A loop rich in glycine and threonine offers a binder little to grip except backbone and small hydroxyl groups, and burying these costs them their hydrogen bonds to water. The site considered here, on a Gat-family PTS system IIB component from Bacillales, set such a loop beside nonpolar patches, so the nanobody faced two kinds of chemistry at once. All structures and binding effects described here were predicted by computation, and none was measured.

Target sequence: MKKVLVICGTGIATSTVIMNKLKEFFAEKQMQVQLDQSKVSDILSVGNDYDLIVSTTIVPPTIKTKVVNAIPLLTGVGKEKVFNDILEALK

Starting nanobody: EVQLVESGGGVVQPGGSLRLSCAASGFTLSRYDLYWYRQAAGIERELIASIFDGGNAYYVDSVKGRFTISRDNSENTMYLQMNSLRAEDTGLYYCAALVFDAGTTGWKLYWGQGTLVTVSS

Here is the predicted structure of the unmutated complex.
């Protein structure tokens, strides 16, 4: 099972929106994905345990997990490219 | 309604310093996620620094230790202090804010128009 970590700023509403959009996307694609969320401050302890990070902000370069920009999922502008990048990253 | 206006760009020698400003109107800066991006010629716009409503700041490695993002809530203005500037720092610098738009009931990323920084070697 693929594991995805969502990283947002301190705004609870932004992380909720991103989590819901990803849940809908993975359900539409009939993909079983473990989807967790965390703060940037906690990423060093857990980030390398994931197959993909979806983030609204900067991820430290010591994290080797691939990162996809989450902001288009919030705004709707360019979201199809982000979803395609997520699919590619989880192959 | 929501506007961001950058200023403070200019020409500077390597090793020099600049302070960029991003004045905001139409929203309260301290309540939203804020960003600095830069764009060198021929390259996609790059996120280089961010600051959140708790005041926590994050930086890419290429600027960490040299650049400092901050904000002044009384002036509704965000800053980027750039020290030890290098030629690769040359580019157009944009501030951005991720703000909830009640009219569309959705989030929108607002951009300034950019301010040019040139580090001449």
């Amino acid at each position: 099972m693929k594991k995805v970590l969502v990283i947002c700023g301190t705004g609870i509403a932004t992380s909720t929106v991103i989590m819901n959009k990803l849940k809908e996307f993975f359900a539409e694609k009939q993909m079983q994905v473990q989807l967790d969320q965390s703060k940037v401050s906690d990423i060093l302890s857990v980030g390398n345990d994931y197959d993909l990070i979806v983030s609204t902000t900067i991820v430290p370069p010591t994290i080797k997990t691939k990162v996809v920009n989450a902001i288009p999922l919030l705004t709707g502008v360019g979201k199809e490219k982000v979803f395609n990048d997520i699919l590619e990253a989880l192959k | 309604e929501v506007q961001l206006v950058e200023s403070g760009g200019g020409v500077v020698q390597p090793g020099g310093s600049l302070r960029l400003s991003c004045a905001a109107s139409g929203f309260t800066l301290s309540r939203y996620d804020l960003y600095w991006y830069r764009q060198a010629a021929g390259i996609e716009r790059e996120l280089i620094a961010s600051i959140f409503d708790g005041g926590n700041a994050y930086y890419v490695d290429s600027v960490k230790g040299r650049f400092t993002i901050s904000r002044d809530n009384s002036e509704n203005t965000m800053y980027l202090q750039m020290n030890s500037l290098r030629a690769e720092d040359t580019g157009l610098y944009y501030c951005a804010a991720l703000v909830f738009d009640a009219g569309t009931t959705g989030w929108k990323l607002y951009w300034g128009q950019g301010t040019l920084v040139t580090v001449s070697s």

Residues are numbered sequentially along each chain, without an antibody scheme. At the start, the binder's Y35, S50 and D53 hydrogen-bonded to target T56, T57 and T10, respectively, while CDR3 lay against target T14, I71 and L74.

The binding prediction for the first mutant, N56E in CDR2, was essentially no change. The asparagine had no stable partner, and the longer glutamate only grazed target S41, suggesting a peripheral position. The starting design was kept.

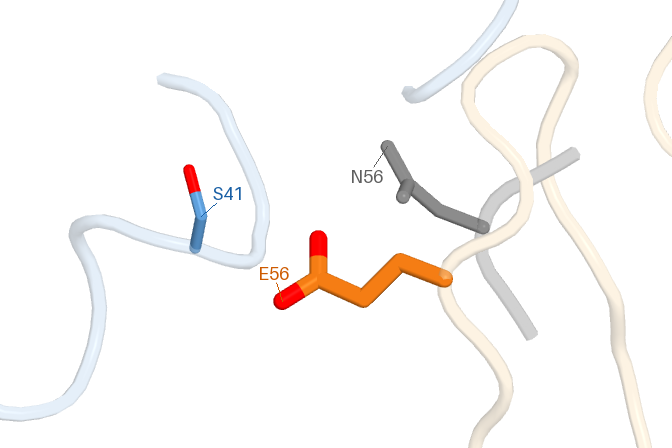
N56E is shown near target S41, with the old side chain gray, the new one orange and target residues blue. These views use one predicted model apiece and draw its polar contacts as dashes; a bond that most other predictions lack is treated as absent in the text.

Next came Y35F/D53H, which gave a far looser predicted binder. In CDR1, Y35 had bonded to the backbone of target T56 and rested on I71, while D53 in CDR2 had bonded to target T10. The mutant could not be placed reliably. Losing the tyrosine hydroxyl may have mattered, but so may the bulkier histidine.

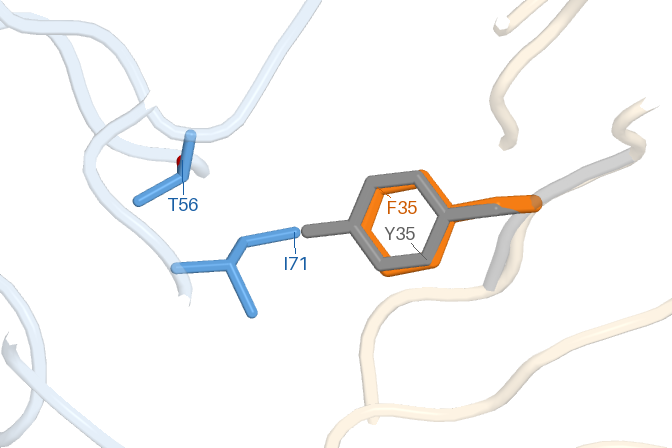
Y35F is overlaid on the earlier pose beside target T56 and I71.

With the starting design as the baseline, Y35E/F52Y sharply lowered predicted affinity. No convincing complex emerged. One swap put a charge where a ring had met target I71, and the other added a hydroxyl to the CDR2 ring lying against target G9 and T57. Either could have been costly to bury.

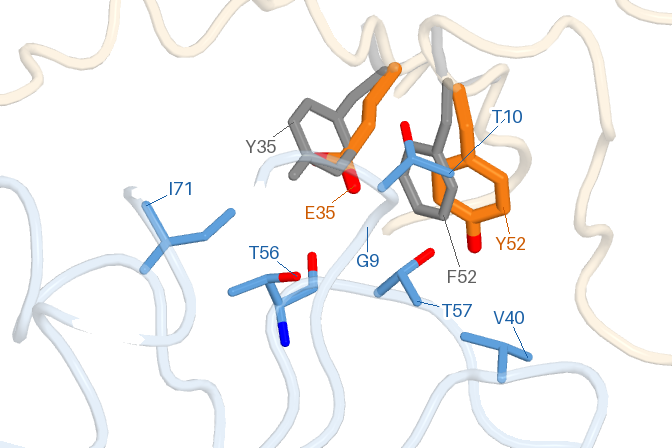
Y35E/F52Y is overlaid on the earlier pose near target G9, T56, T57 and I71.

D53A/W107F made the nanobody bind better in the model. A53 held target T10 through its backbone. In CDR3, F107 kept the tryptophan's contacts with target T14 and L74 and added A13, V17 and T75. Binder D33 also engaged target G9 and G11, and binder F52 reached target C8. Smaller side chains may have allowed closer seating, though neither swap was tested alone. Both were carried forward.

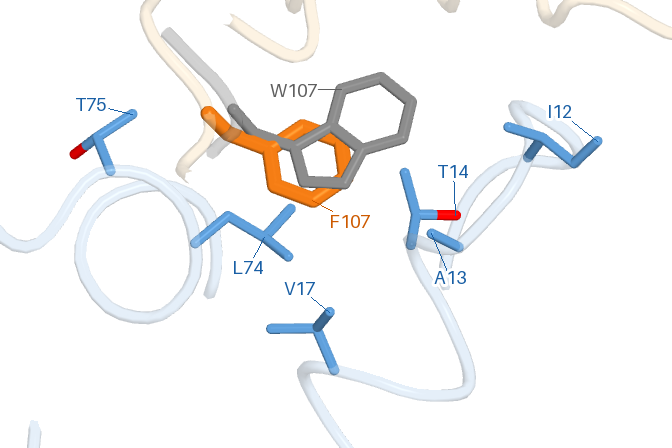
W107F is shown among target A13, T14, V17, L74 and T75.

Predicted affinity after L109F was greatly reduced. This CDR3 leucine had only brushed target I71 and T75, yet phenylalanine left the binding geometry uncertain. A light contact, it seemed, did not mean there was room for a rigid ring.

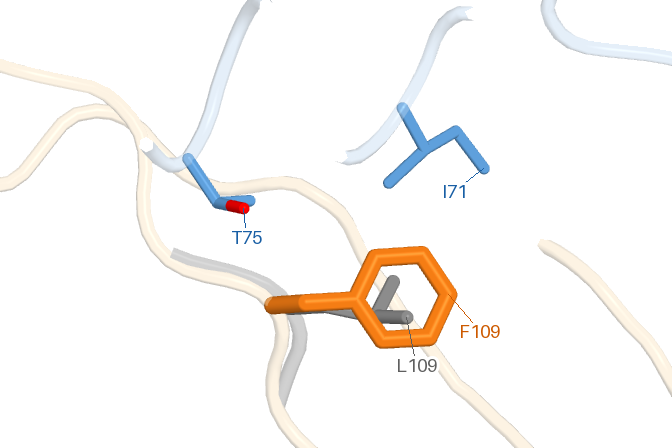
L109F is overlaid on the earlier pose beside target I71 and T75.

Relative to the best design so far, S50R/F107Y made a much poorer predicted binder, with no dependable placement. S50 in CDR2 had bonded to target T57, where arginine may have been too long. Tyrosine brought a hydroxyl to the ring facing target V17 and L74, another plausible penalty.

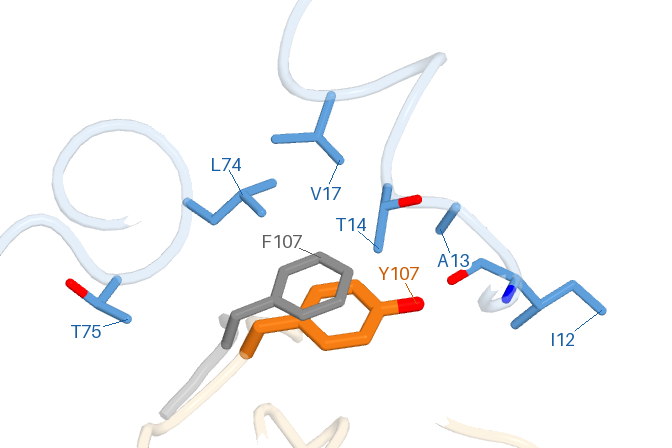
F107Y is overlaid on the earlier pose among target A13, T14, V17 and L74.

The computed call for G54D/Y58Q, both in CDR2, was a gain in binding. D54 preserved glycine's backbone bond to target T10 and added a side-chain bond and packing there, a natural pairing of carboxylate and threonine. Q58 kept the contact with target V40 but gave up tyrosine's packing on T57, while binder F52 also reached target V40. The pair was adopted, and the credit could not be divided.

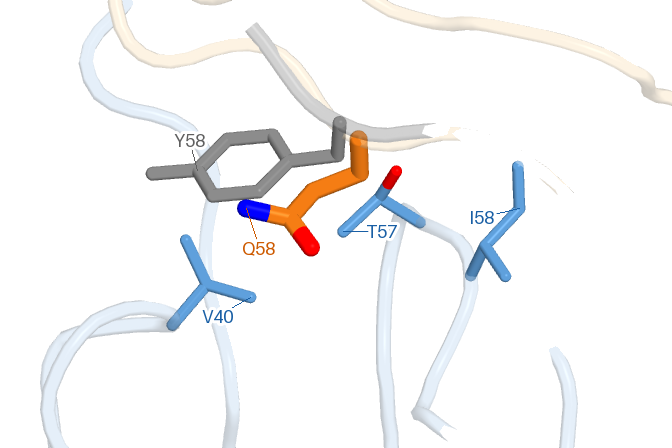
Y58Q is shown with target V40, T57 and I58.

Q58V/Y59W was evaluated next and was predicted to bind more loosely. Valine touched target I58 as well as V40, whereas the neighbouring tryptophan merely skimmed target I58, as tyrosine had. Binder F52 lost target C8, so the added nonpolar contact may have come with a less favorable seating of CDR2.

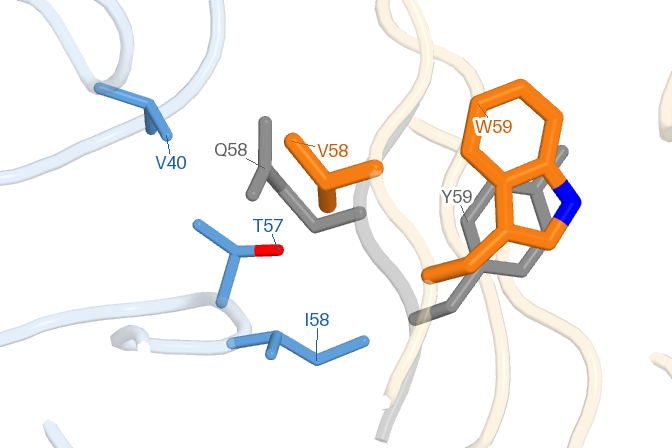
Q58V/Y59W is shown with target V40, T57 and I58.

Against the same baseline, D54Q lowered modelled affinity steeply. Aspartate had held target T10 through both backbone and side chain, and glutamine yielded no trustworthy complex. Since glycine had been tolerated here, lost charge seemed an incomplete explanation, and the extra length may have been hard to accommodate.

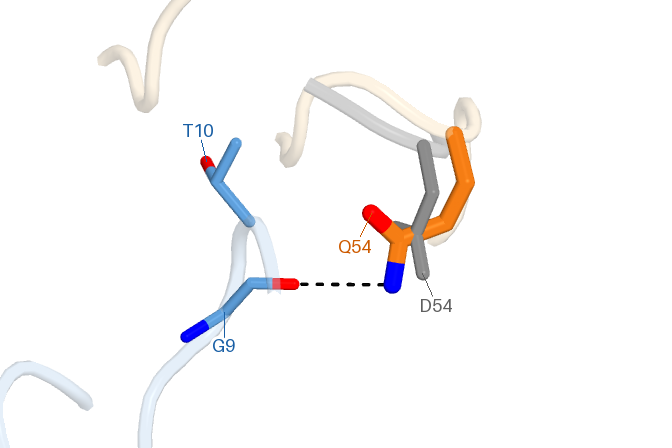
D54Q is shown beside target G9 and T10.

R31D/D33I, in CDR1, made predicted binding far worse. R31 had lain against target I12 and shared a backbone hydrogen bond with it, but D31 made no lasting contact. Isoleucine could not replace the bonds from D33 to the backbone of target T10 and G11, and it scarcely met target G9 and T56. Binder A53 and D54 also lost their backbone bonds to target T10, suggesting that the contacts around this loop depended on one another.

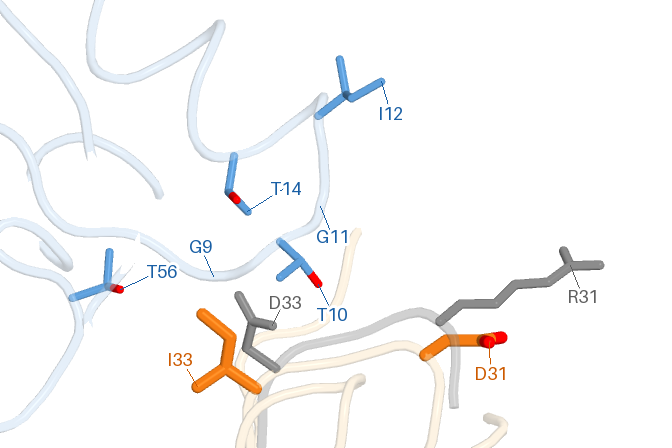
R31D/D33I is shown along target G9, T10, G11 and I12.

Expected affinity after R31A/L109F was much reduced, and the complex was poorly defined. Alanine removed most of the side chain beside target I12. However, L109F had already been damaging alone, so this mutant said little about R31A.

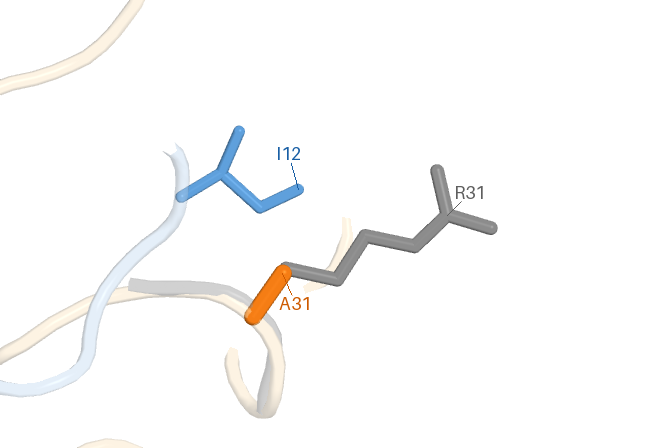
R31A is overlaid on the earlier pose beside target I12.

Compared with the best design so far, S50D made a better predicted binder. Aspartate bonded to target T57 as serine had, while binder Q58 gained contact with target I58 and binder A53 lost its packing on target T10. A charged acceptor may have made a stronger bond, though the contacts alone did not settle the reason. The swap was retained.

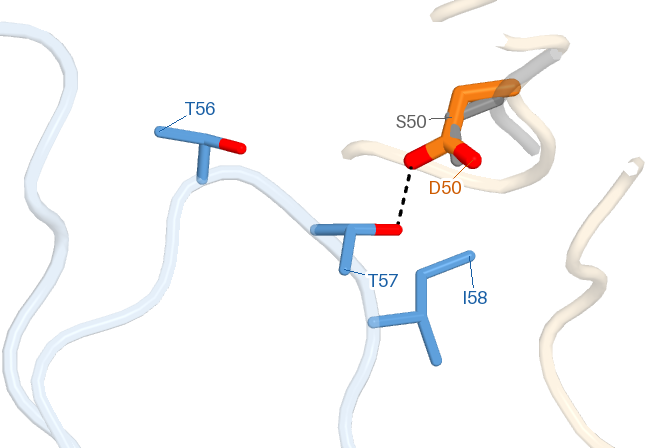
S50D is shown with target T56, T57 and I58.

The binding prediction for R31T/D33M was a large loss. T31 no longer held target I12, and methionine touched target G9 without bonding to the loop backbone. Binder A53 and D54 again lost their backbone bonds to target T10, and new contacts from binder D50 to target T57 and I58 did not compensate. The missing D33 carboxylate was a likely cause, although position 31 had changed too.

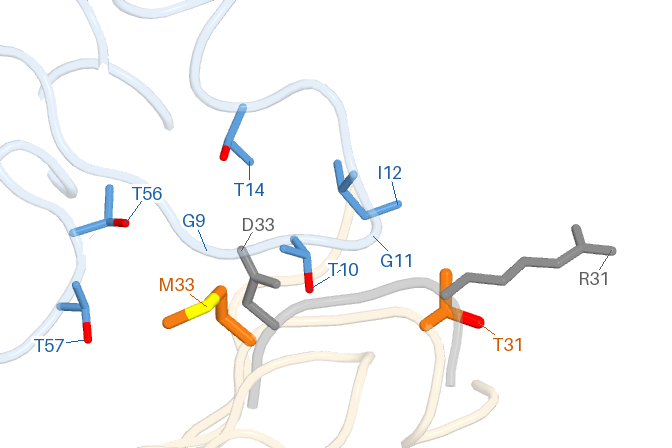
R31T/D33M is shown along target G9, T10, G11 and I12.

With R31N, the resulting binder was predicted to be about as tight as the best design so far. Asparagine kept both the backbone bond and the packing at target I12, implying that arginine's charge was dispensable. R31 stayed.

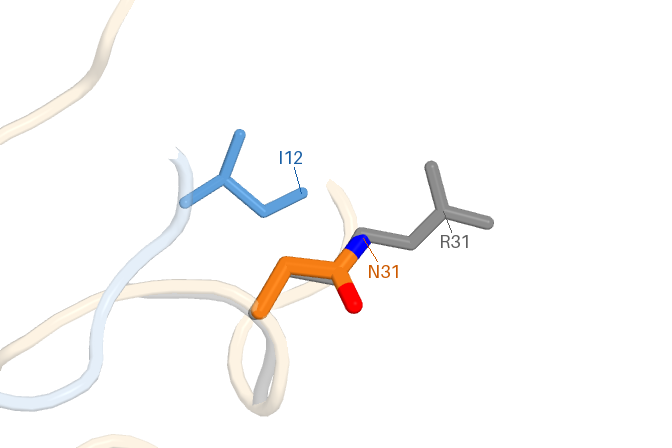
R31N is shown beside target I12.

F100Y, in CDR3, kept computed affinity near baseline. A glancing contact with target A13 became fuller packing, apparently too small a difference to matter, and the swap was not taken up.

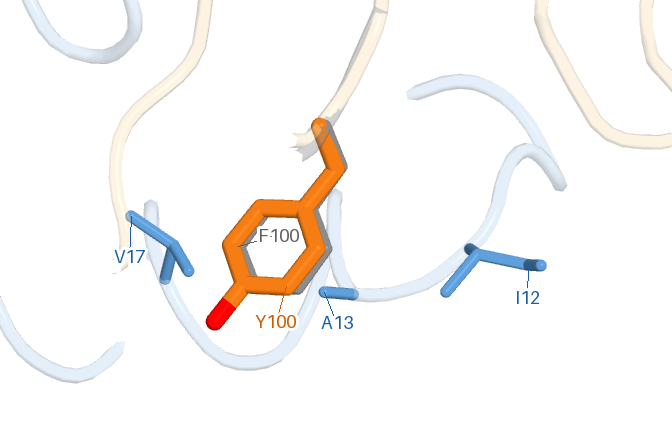
F100Y is shown near target I12, A13 and V17.

F52D made the nanobody bind much the same in the model. The ring had spanned target C8, G9, V40 and T57, whereas aspartate touched G9 and T10 and bonded to the latter's backbone and side chain. Binder D50 switched its bond from target T57 to the I58 backbone, and binder D33 and Q58 lost bonds to target T10 and T57, respectively. Gains and losses seemed to cancel, and F52 remained.

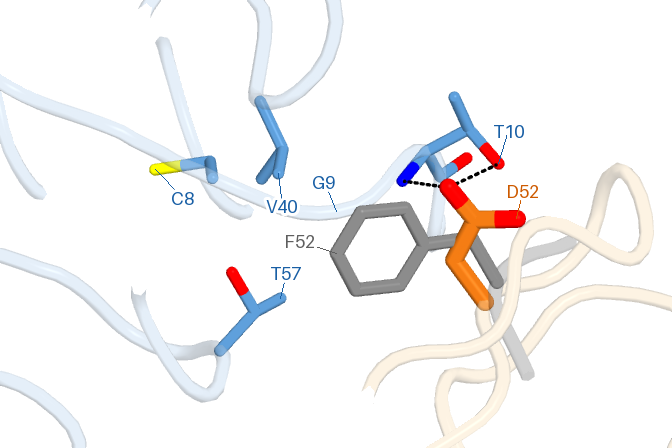
F52D is shown among target C8, G9, T10, V40 and T57.

Predicted affinity after Q58L was reduced. By this stage, glutamine hydrogen-bonded to target T57 besides resting on V40 and I58. Leucine touched the same residues but could not form that bond. Binder F52 lost target C8, as in the valine mutant, although binder A53 regained packing on target T10. A purely nonpolar side chain appeared to suit this position less well.

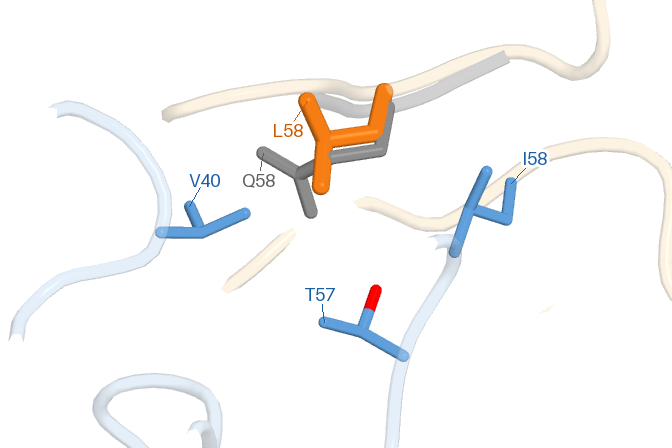
Q58L is shown with target V40, T57 and I58.

The best design overall carried S50D/D53A/G54D/Y58Q/W107F. It had a confidently modelled interface and was predicted to bind far better than the start.

Final nanobody: EVQLVESGGGVVQPGGSLRLSCAASGFTLSRYDLYWYRQAAGIERELIADIFADGNAQYVDSVKGRFTISRDNSENTMYLQMNSLRAEDTGLYYCAALVFDAGTTGFKLYWGQGTLVTVSS

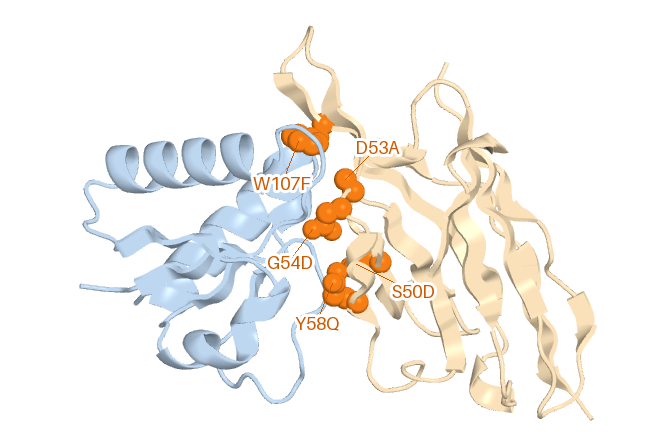
The whole complex is shown with the target pale blue, the binder pale orange and the side chains that differ from the start as orange spheres.

The predictions favored short polar side chains against this target's loops. Binder D33 bonded to the backbone of target T10 and G11, and binder D54 held target T10, helped by the backbone of a small residue at 53. At target T57, the preferred partners were aspartate at binder position 50 and glutamine at 58, each supported by a single swap. Against the helices, the favored design placed phenylalanine at 107 on target V17 and L74 and kept Y35, which combined packing on target I71 with a bond to the T56 backbone. There was some freedom at binder positions 31, 52, 56 and 100, each of which accepted the one replacement tried alone.

The predictions argued directly against glutamine at 54, leucine at 58 and phenylalanine at 109. With less certainty, because those swaps came in pairs, they also disfavored nonpolar replacements for D33, the loss of Y35, arginine at 50 and a hydroxyl on the ring at 107.